Researcher: The surface this binder covers is a patch of beta strands, rich in aromatic and aliphatic side chains, bordered by a loop of glycines and aspartates. The target is a phenylacetic acid degradation protein, and the design is an 85-residue minibinder.

Target: MRTTDEGATVRLYYLSDGPDGGMAETLMYGSLADAMALAARQEPGVQDGLWIATSNDVIAWRDLVNE

Starting design: NNNHEKLKRIIIRLLAKNEEAARRVSDLAKELARRTGAKKLWIDGDGLEFIIHVVVDESISDDVIYATLKDVLGSQDDIEIINFQ

This is the structural model for those sequences.
């Protein structure tokens, strides 16, 4: 299989801002484009806790959008 | 006492080789958090892959945190550190 789709499946997950942290919640696995679209539809408070994990990187959704 | 200490986030990606190892990841992450004095801990797991976020005091070096993680995982070769950022 060609490597152009390497890392094509990403995981979008949510970290609630509890006093000690907590468990994460996976929202979806899919393309980066689908993850970005789903993240954009979330409420702003949820968006503050969204993270995207690719094959080699984990980045906060708000940082990714602002790039 | 709020002495203006700054915090940092360490993100650790782990891969468990099997479900028995995967079941230990949560307790291992909690032990890491305890030993590093973490203020917050999150664990995201799916099957055998885990992403751990710890929020720790900036004064604790990344090298110390990594060494502590290695100690917590122990000599068993059933949980691999995929990424540390």
């Amino acid at each position: 299989m060609r490597t152009t789709d390497e890392g094509a499946t990403v995981r979008l997950y949510y970290l609630s801002d509890g006093p000690d942290g907590g468990m994460a919640e996976t929202l979806m696995y899919g393309s980066l484009a689908d993850a970005m679209a789903l993240a954009a539809r979330q409420e702003p408070g949820v968006q503050d806790g969204l993270w995207i994990a690719t094959s080699n990187d984990v980045i906060a959704w708000r940082d990714l959008v602002n790039e | 006492n709020n002495n203006h200490e700054k915090l940092k986030r360490i993100i650790i990606r782990l891969l468990a080789k099997n479900e028995e190892a995967a079941r230990r990841v949560s307790d291992l992450a909690k032990e890491l958090a305890r030993r590093t004095g973490a203020k917050k801990l999150w664990i995201d797991g799916d099957g055998l892959e885990f992403i751990i976020h710890v929020v720790v005091d900036e004064s604790i070096s990344d090298d110390v945190i990594y060494a502590t993680l290695k100690d917590v995982l122990g000599s068993q070769d059933d949980i691999e550190i995929i990424n540390f950022q």

How do the two fit together?

Modeller: The binder's first strand lies against target W51 and V58. Its second runs from the target's D17 to G22 loop across to R11 and Y29, its third covers target Y13 and L15, and its fourth reaches target V58. All structures and binding changes here come from a model's assessment of each variant, not from measurement. Each trial is compared with the reference, the best design so far.

Researcher: Binder H53, in the third strand, hydrogen-bonds to target Y13 and rests against L15 and W51. What does H53R do?

Modeller: It gives a large predicted loss, and the variant cannot be placed reliably on the target. Arginine is probably too long and too highly charged for this partly hydrophobic site.

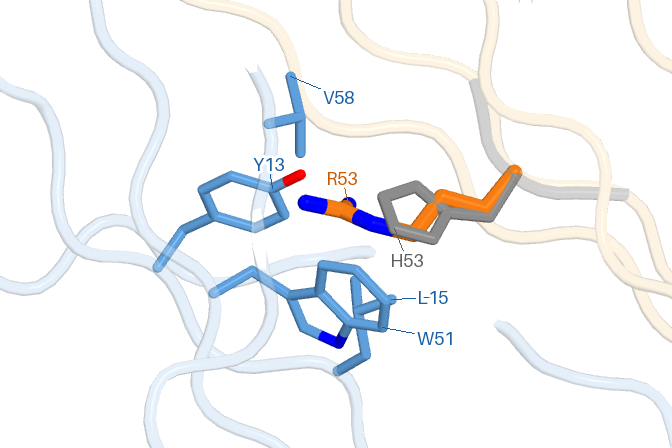
Binder H53R laid onto the earlier pose near target Y13, L15 and W51, with the old side chain gray, the new one orange and target residues blue. In every panel, a dashed line is a polar contact in that particular model; some don't hold up in repeat predictions, and the text doesn't count them.

Researcher: And H53V, putting a small hydrophobic residue among those same neighbors?

Modeller: That scores far below the reference, again without a dependable pose. Since both arginine and valine do poorly, the site seems to favor histidine's combination of a flat ring and hydrogen bonding.

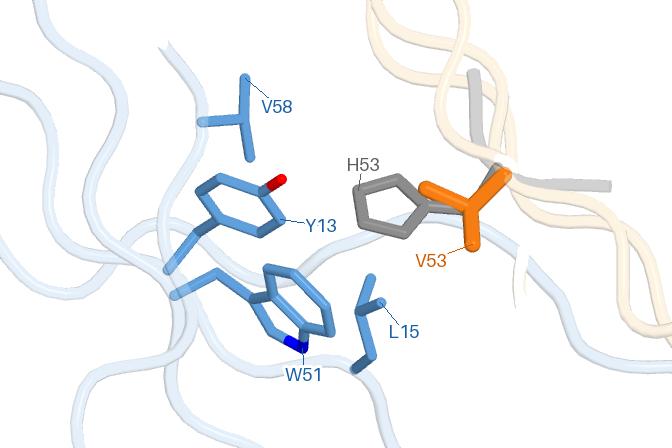
Binder H53V beside target Y13, L15, W51 and V58.

Researcher: In the second strand, binder K40 forms a salt bridge with target D17, hydrogen-bonds to the G18 backbone and touches D20 and G21. How does K40H fare?

Modeller: It is predicted to impair binding. Its placement is uncertain, but a shorter, mostly neutral histidine would plausibly serve this acidic loop less well than lysine.

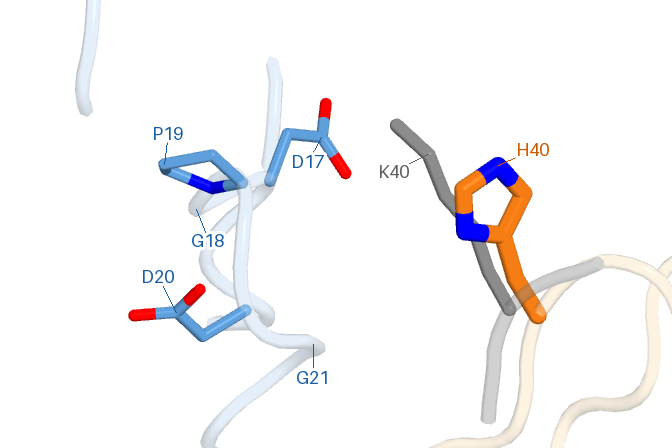
Binder K40H at the target loop from D17 to G21.

Researcher: Binder I11 touches target W51 and V58, while binder W42 lies against target L15, G21 and G22 and hydrogen-bonds to the S16 backbone. What about I11W with W42S?

Modeller: The pair is predicted to be very damaging and yields no trustworthy structure of the complex. Tryptophan may crowd position 11, and serine may leave a gap at 42, but their effects cannot be separated.

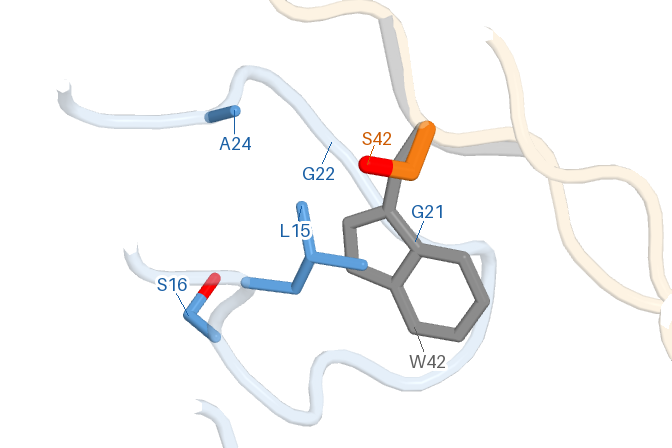
Binder W42S laid onto the earlier pose near target L15, S16, G21 and G22.

Researcher: Suppose W42M replaces that same ring, together with D46W, where the binder's aspartate touches and hydrogen-bonds to target Y29?

Modeller: The result is a large predicted loss, with the binding geometry unresolved. Methionine lacks tryptophan's broad face and hydrogen bond donor, though the added bulk at 46 could also be responsible. The starting design remains the reference.

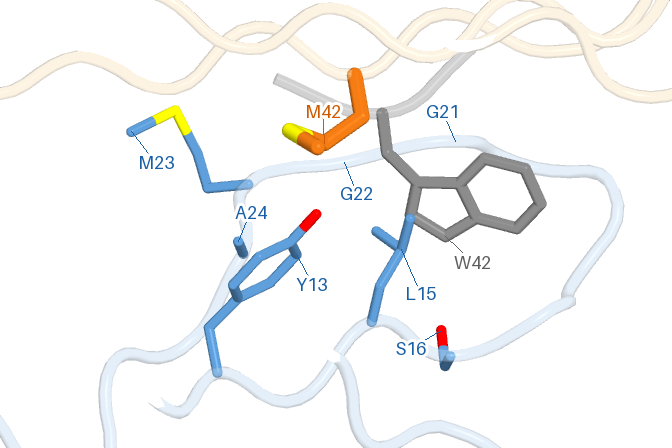
Binder W42M near target L15, S16, G21 and G22.

Researcher: Binder L41 makes backbone-to-backbone hydrogen bonds with target D20 and G22. What happens with L41K?

Modeller: It brings a predicted gain and becomes the reference. K41 keeps the backbone bond to D20, though not to G22. Elsewhere, binder R13 now touches target V58, and binder Q85 hydrogen-bonds to target D57. Extra positive charge may suit the acidic loop, although no new salt bridge appears.

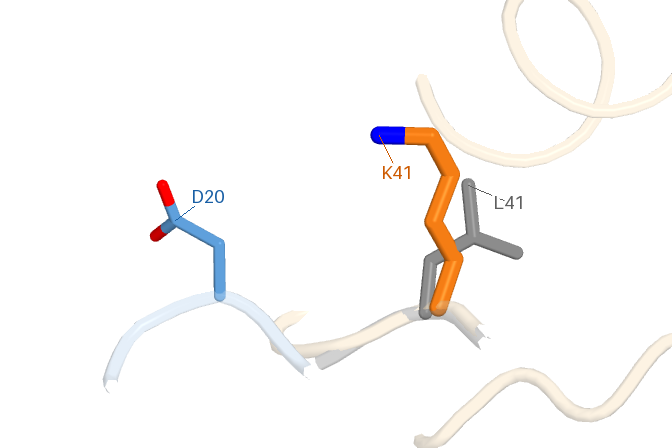
Binder L41K beside target D20.

Researcher: Binder R13, in the first strand, hydrogen-bonds to the target's T54 backbone as well as touching V58. Binder K39 only grazes target P19 and D20. How do R13M and K39R do together?

Modeller: They are computed to be favorable, and both carry forward. M13 lies against V58 without the T54 bond, R39 stays peripheral, and binder Q85 loses its bond to target D57. A nonpolar methionine may be a better neighbor for valine, but neither change is tested alone.

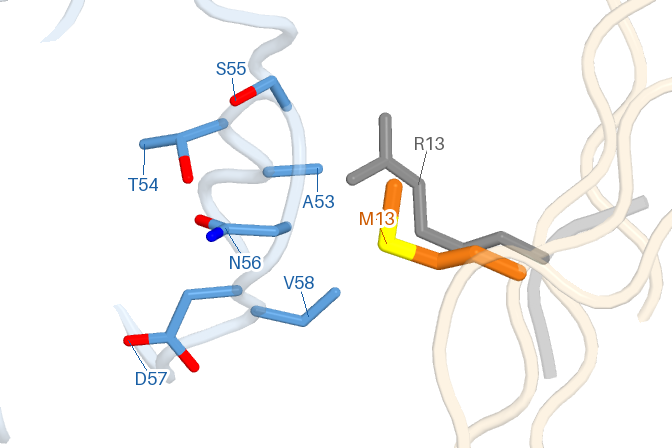
Binder R13M beside the target stretch from A53 to V58.

Researcher: Binder D44, in the second strand, has a salt bridge and a backbone hydrogen bond with target R11, hydrogen-bonds to T26 and touches Y13, A24 and T26. What does D44V do?

Modeller: It is predicted to improve binding and joins the reference. V44 gives up the polar bonds and sits against target Y13 and A24. Binder D46 takes over the salt bridge to target R11, while binder I51 loses contact with that arginine. Valine probably suits the nonpolar patch and avoids the cost of stripping water from a charge. It also favors strand geometry.

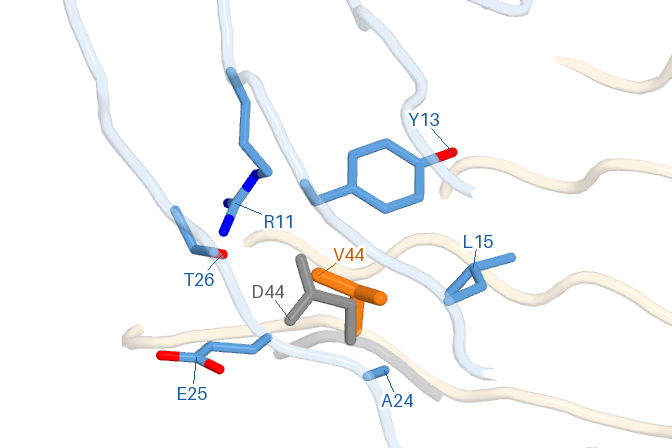
Binder D44V among target R11, Y13, A24 and T26.

Researcher: Binder I51, in the third strand, rests on target Y13. Does I51V matter?

Modeller: It scores about level with the reference, so I51 stays. Valine still reaches Y13, which suggests the extra carbon is dispensable. Binder N83 loses its hydrogen bond to the target's N56 backbone at no evident cost.

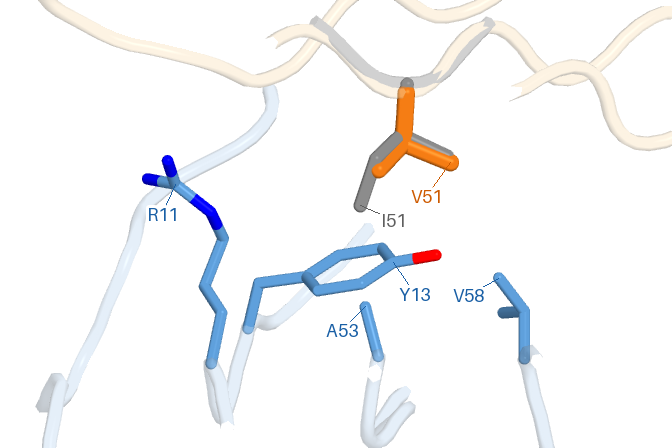
Binder I51V near target R11, Y13, A53 and V58.

Researcher: What about I43L, where the binder's second strand just brushes target A24?

Modeller: That is predicted to be tolerated, with no real difference, and is not kept. Leucine makes equally little contact, so the interface probably has little means of telling the two apart.

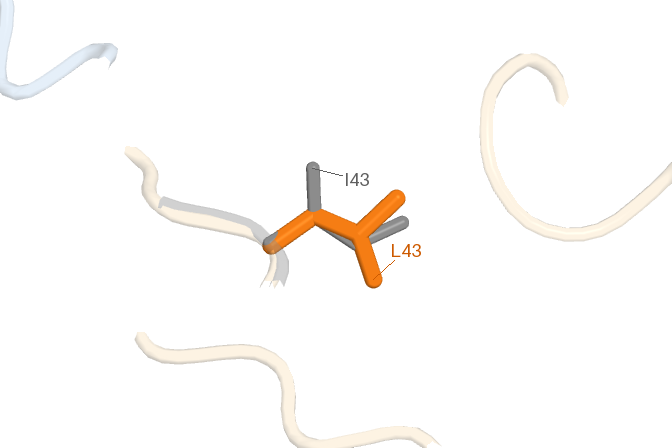
Binder I43L, with no target residue close enough to be drawn.

Researcher: Binder R9, in the first strand, lies against target W51, and binder G45 has only marginal contact with target R11. How does R9D with G45S compare?

Modeller: It scores below the reference. D9 hardly reaches W51, the S45 backbone hydrogen-bonds to R11, and binder D46 loses its salt bridge. Reduced coverage of W51 is a plausible cause, though either change could contribute.

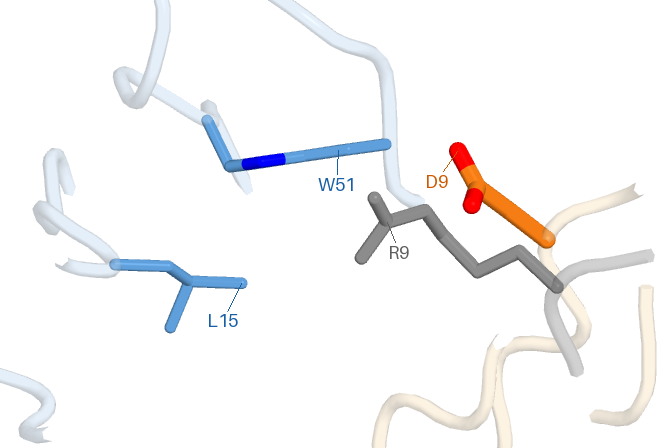
Binder R9D near target L15 and W51.

Researcher: In the fourth strand, binder N83 hydrogen-bonds to the backbone of target N56. What comes of N83A?

Modeller: Predicted binding is essentially unchanged, and the reference stands. Alanine only skims N56. The lost bond probably adds little, as often happens when water can supply an equivalent one.

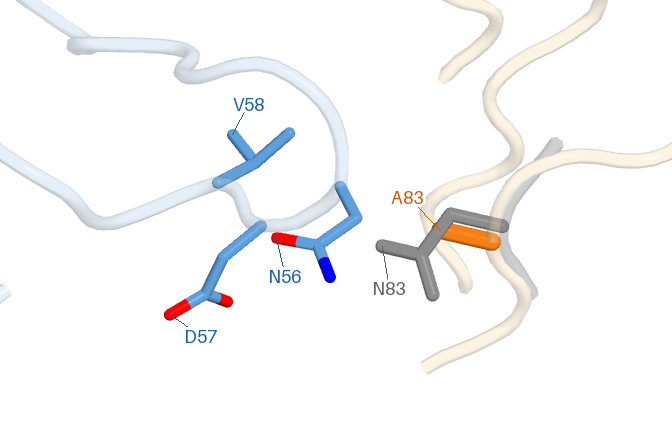
Binder N83A beside target N56, D57 and V58.

Researcher: Binder R9 and I11 both touch target W51, and I11 also meets V58. What about R9Y with I11V?

Modeller: Together they are computed to be strongly unfavorable. V11 keeps both partners, but Y9 makes no consistent contact. Binder M13, I51 and I82 pick up contacts with target D57, V58 and N56, respectively, while binder Q85 no longer rests against V58. The new contacts apparently fail to compensate, and the loss cannot be assigned to one change.

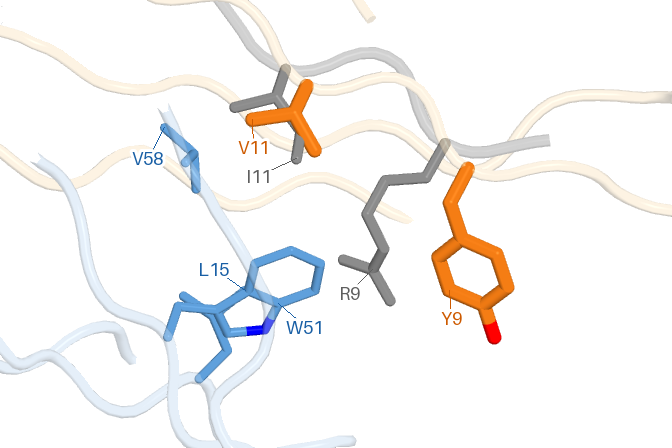
Binder R9Y and I11V near target L15, W51 and V58.

Researcher: And G45P, at the binder glycine that lightly touches target R11?

Modeller: It is computed to be about neutral and is not carried forward. The P45 backbone hydrogen-bonds to R11, while binder D46 loses its salt bridge there. Either one offsets the other, or that bridge is worth little.

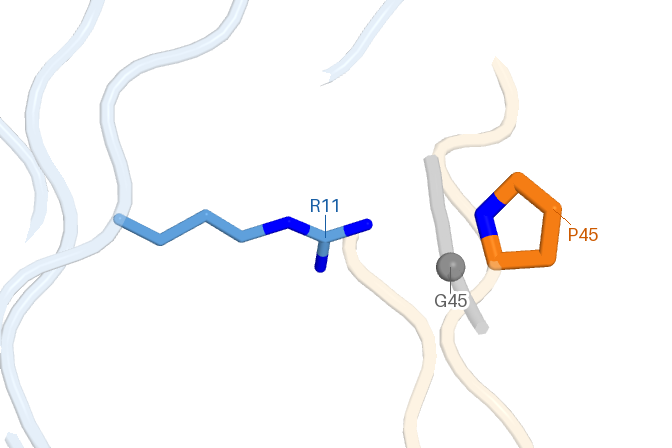
Binder G45P beside target R11.

Researcher: Binder M13 rests against target V58, and binder D46 pairs with target R11. What do M13N and D46W do?

Modeller: They give a predicted loss. N13 scarcely meets V58, W46 spreads over target R11, T26 and Y29, and binder N83 loses its hydrogen bond. The tryptophan's wider contact may not repay the lost nonpolar contact and charge pairing, but the two changes are confounded.

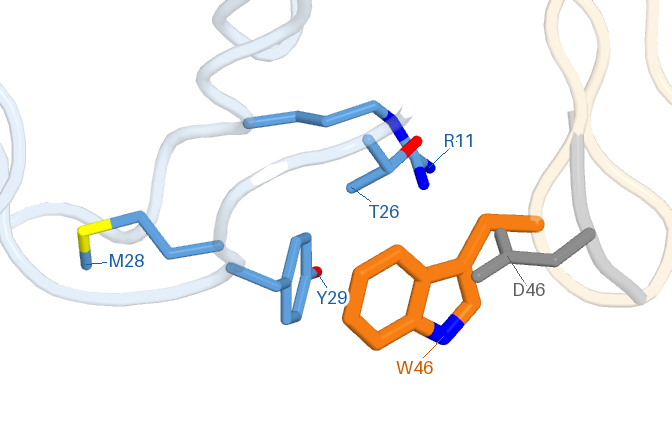
Binder D46W near target R11, T26, M28 and Y29.

Researcher: How does R9E fare alone, reversing the binder's charge against target W51?

Modeller: It is predicted to be damaging. Glutamate still touches W51, and binder D46 loses its salt bridge, as it does harmlessly with G45P. That points toward charge at position 9, since arginine can make a cation–pi interaction with a tryptophan ring and glutamate cannot.

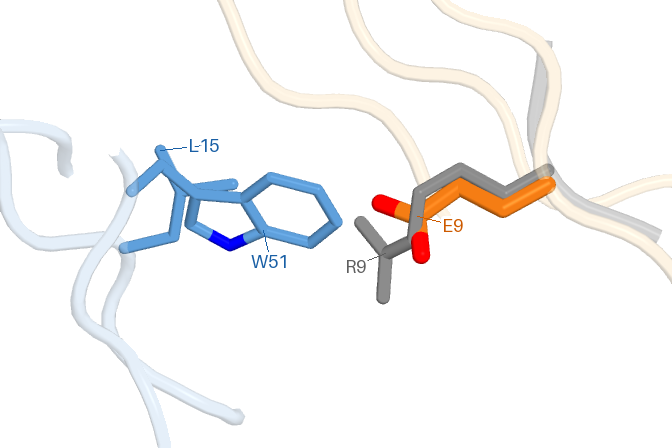
Binder R9E near target L15 and W51.

Researcher: And R9A, putting a small neutral side chain by target W51?

Modeller: Alanine scores below the reference. It has no lasting contact with the target, and binder N83 loses its hydrogen bond. Because N83A is tolerated, the missing W51 contact is the likelier cause.

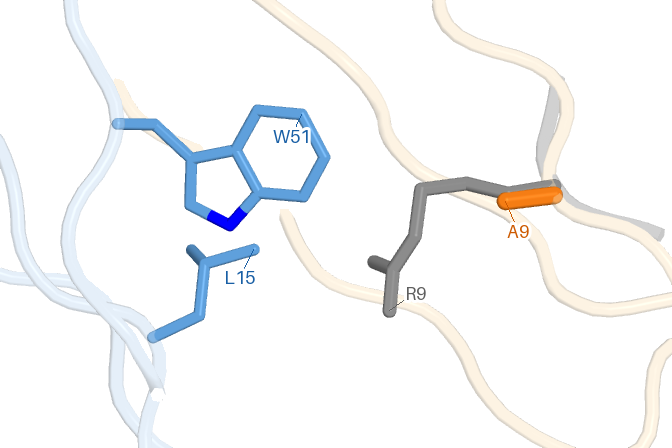
Binder R9A with target L15 and W51.

Researcher: What about R9H at that W51 contact, combined with I43T, where the binder grazes target A24?

Modeller: The combination is predicted to impair binding. H9 still touches W51 and T43 remains marginal, so the contacts alone do not explain it. A preference for a long, positive side chain at 9 fits every variant there, although T43 may share responsibility.

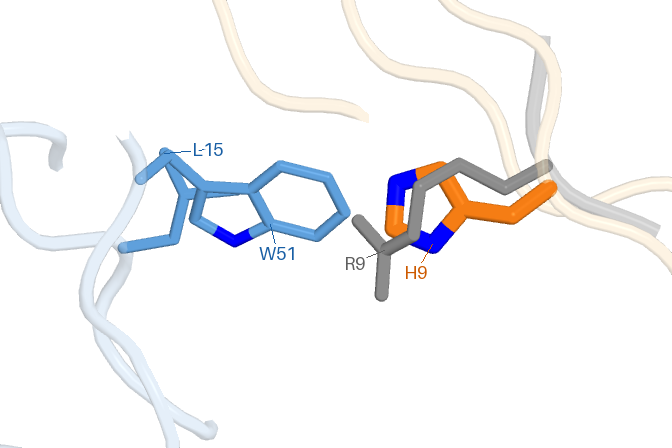
Binder R9H beside target L15 and W51.

Researcher: Which design is best overall?

Modeller: The one carrying R13M, K39R, L41K and D44V. It scores far above the start, and its interface is predicted with confidence.

Final design: NNNHEKLKRIIIMLLAKNEEAARRVSDLAKELARRTGARKKWIVGDGLEFIIHVVVDESISDDVIYATLKDVLGSQDDIEIINFQ

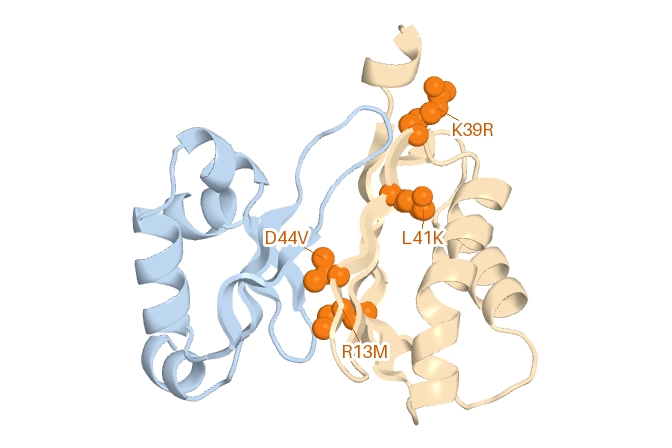
The whole final complex, with the target pale blue, the binder pale orange and side chains that differ from the start as orange spheres.

Researcher: So what does this target want from a binder?

Modeller: The predictions favor histidine at binder position 53, bonded to target Y13 and nestled against L15 and W51, along with arginine at 9 against target W51. At the target's acidic loop they favor lysine at 40 to pair with D17, and lysine over leucine at 41. Over target Y13 and A24, they prefer valine to aspartate at 44, despite the polar bonds given up.

The best design also has W42 against the target's L15 and loop glycines, I11 on target W51 and V58, and M13 on V58, though the evidence for these comes only from paired changes. Binder D46 and E49 form salt bridges with target R11, and binder Q85 bonds to the target's V58 backbone, but none of these residues is changed alone. The binder tolerates I43L, G45P, I51V and N83A.

The predictions argue against arginine or valine at 53, histidine at 40, and acidic or very small residues at 9. Paired trials also counsel caution about shrinking W42 or adding tryptophan at 11 or 46.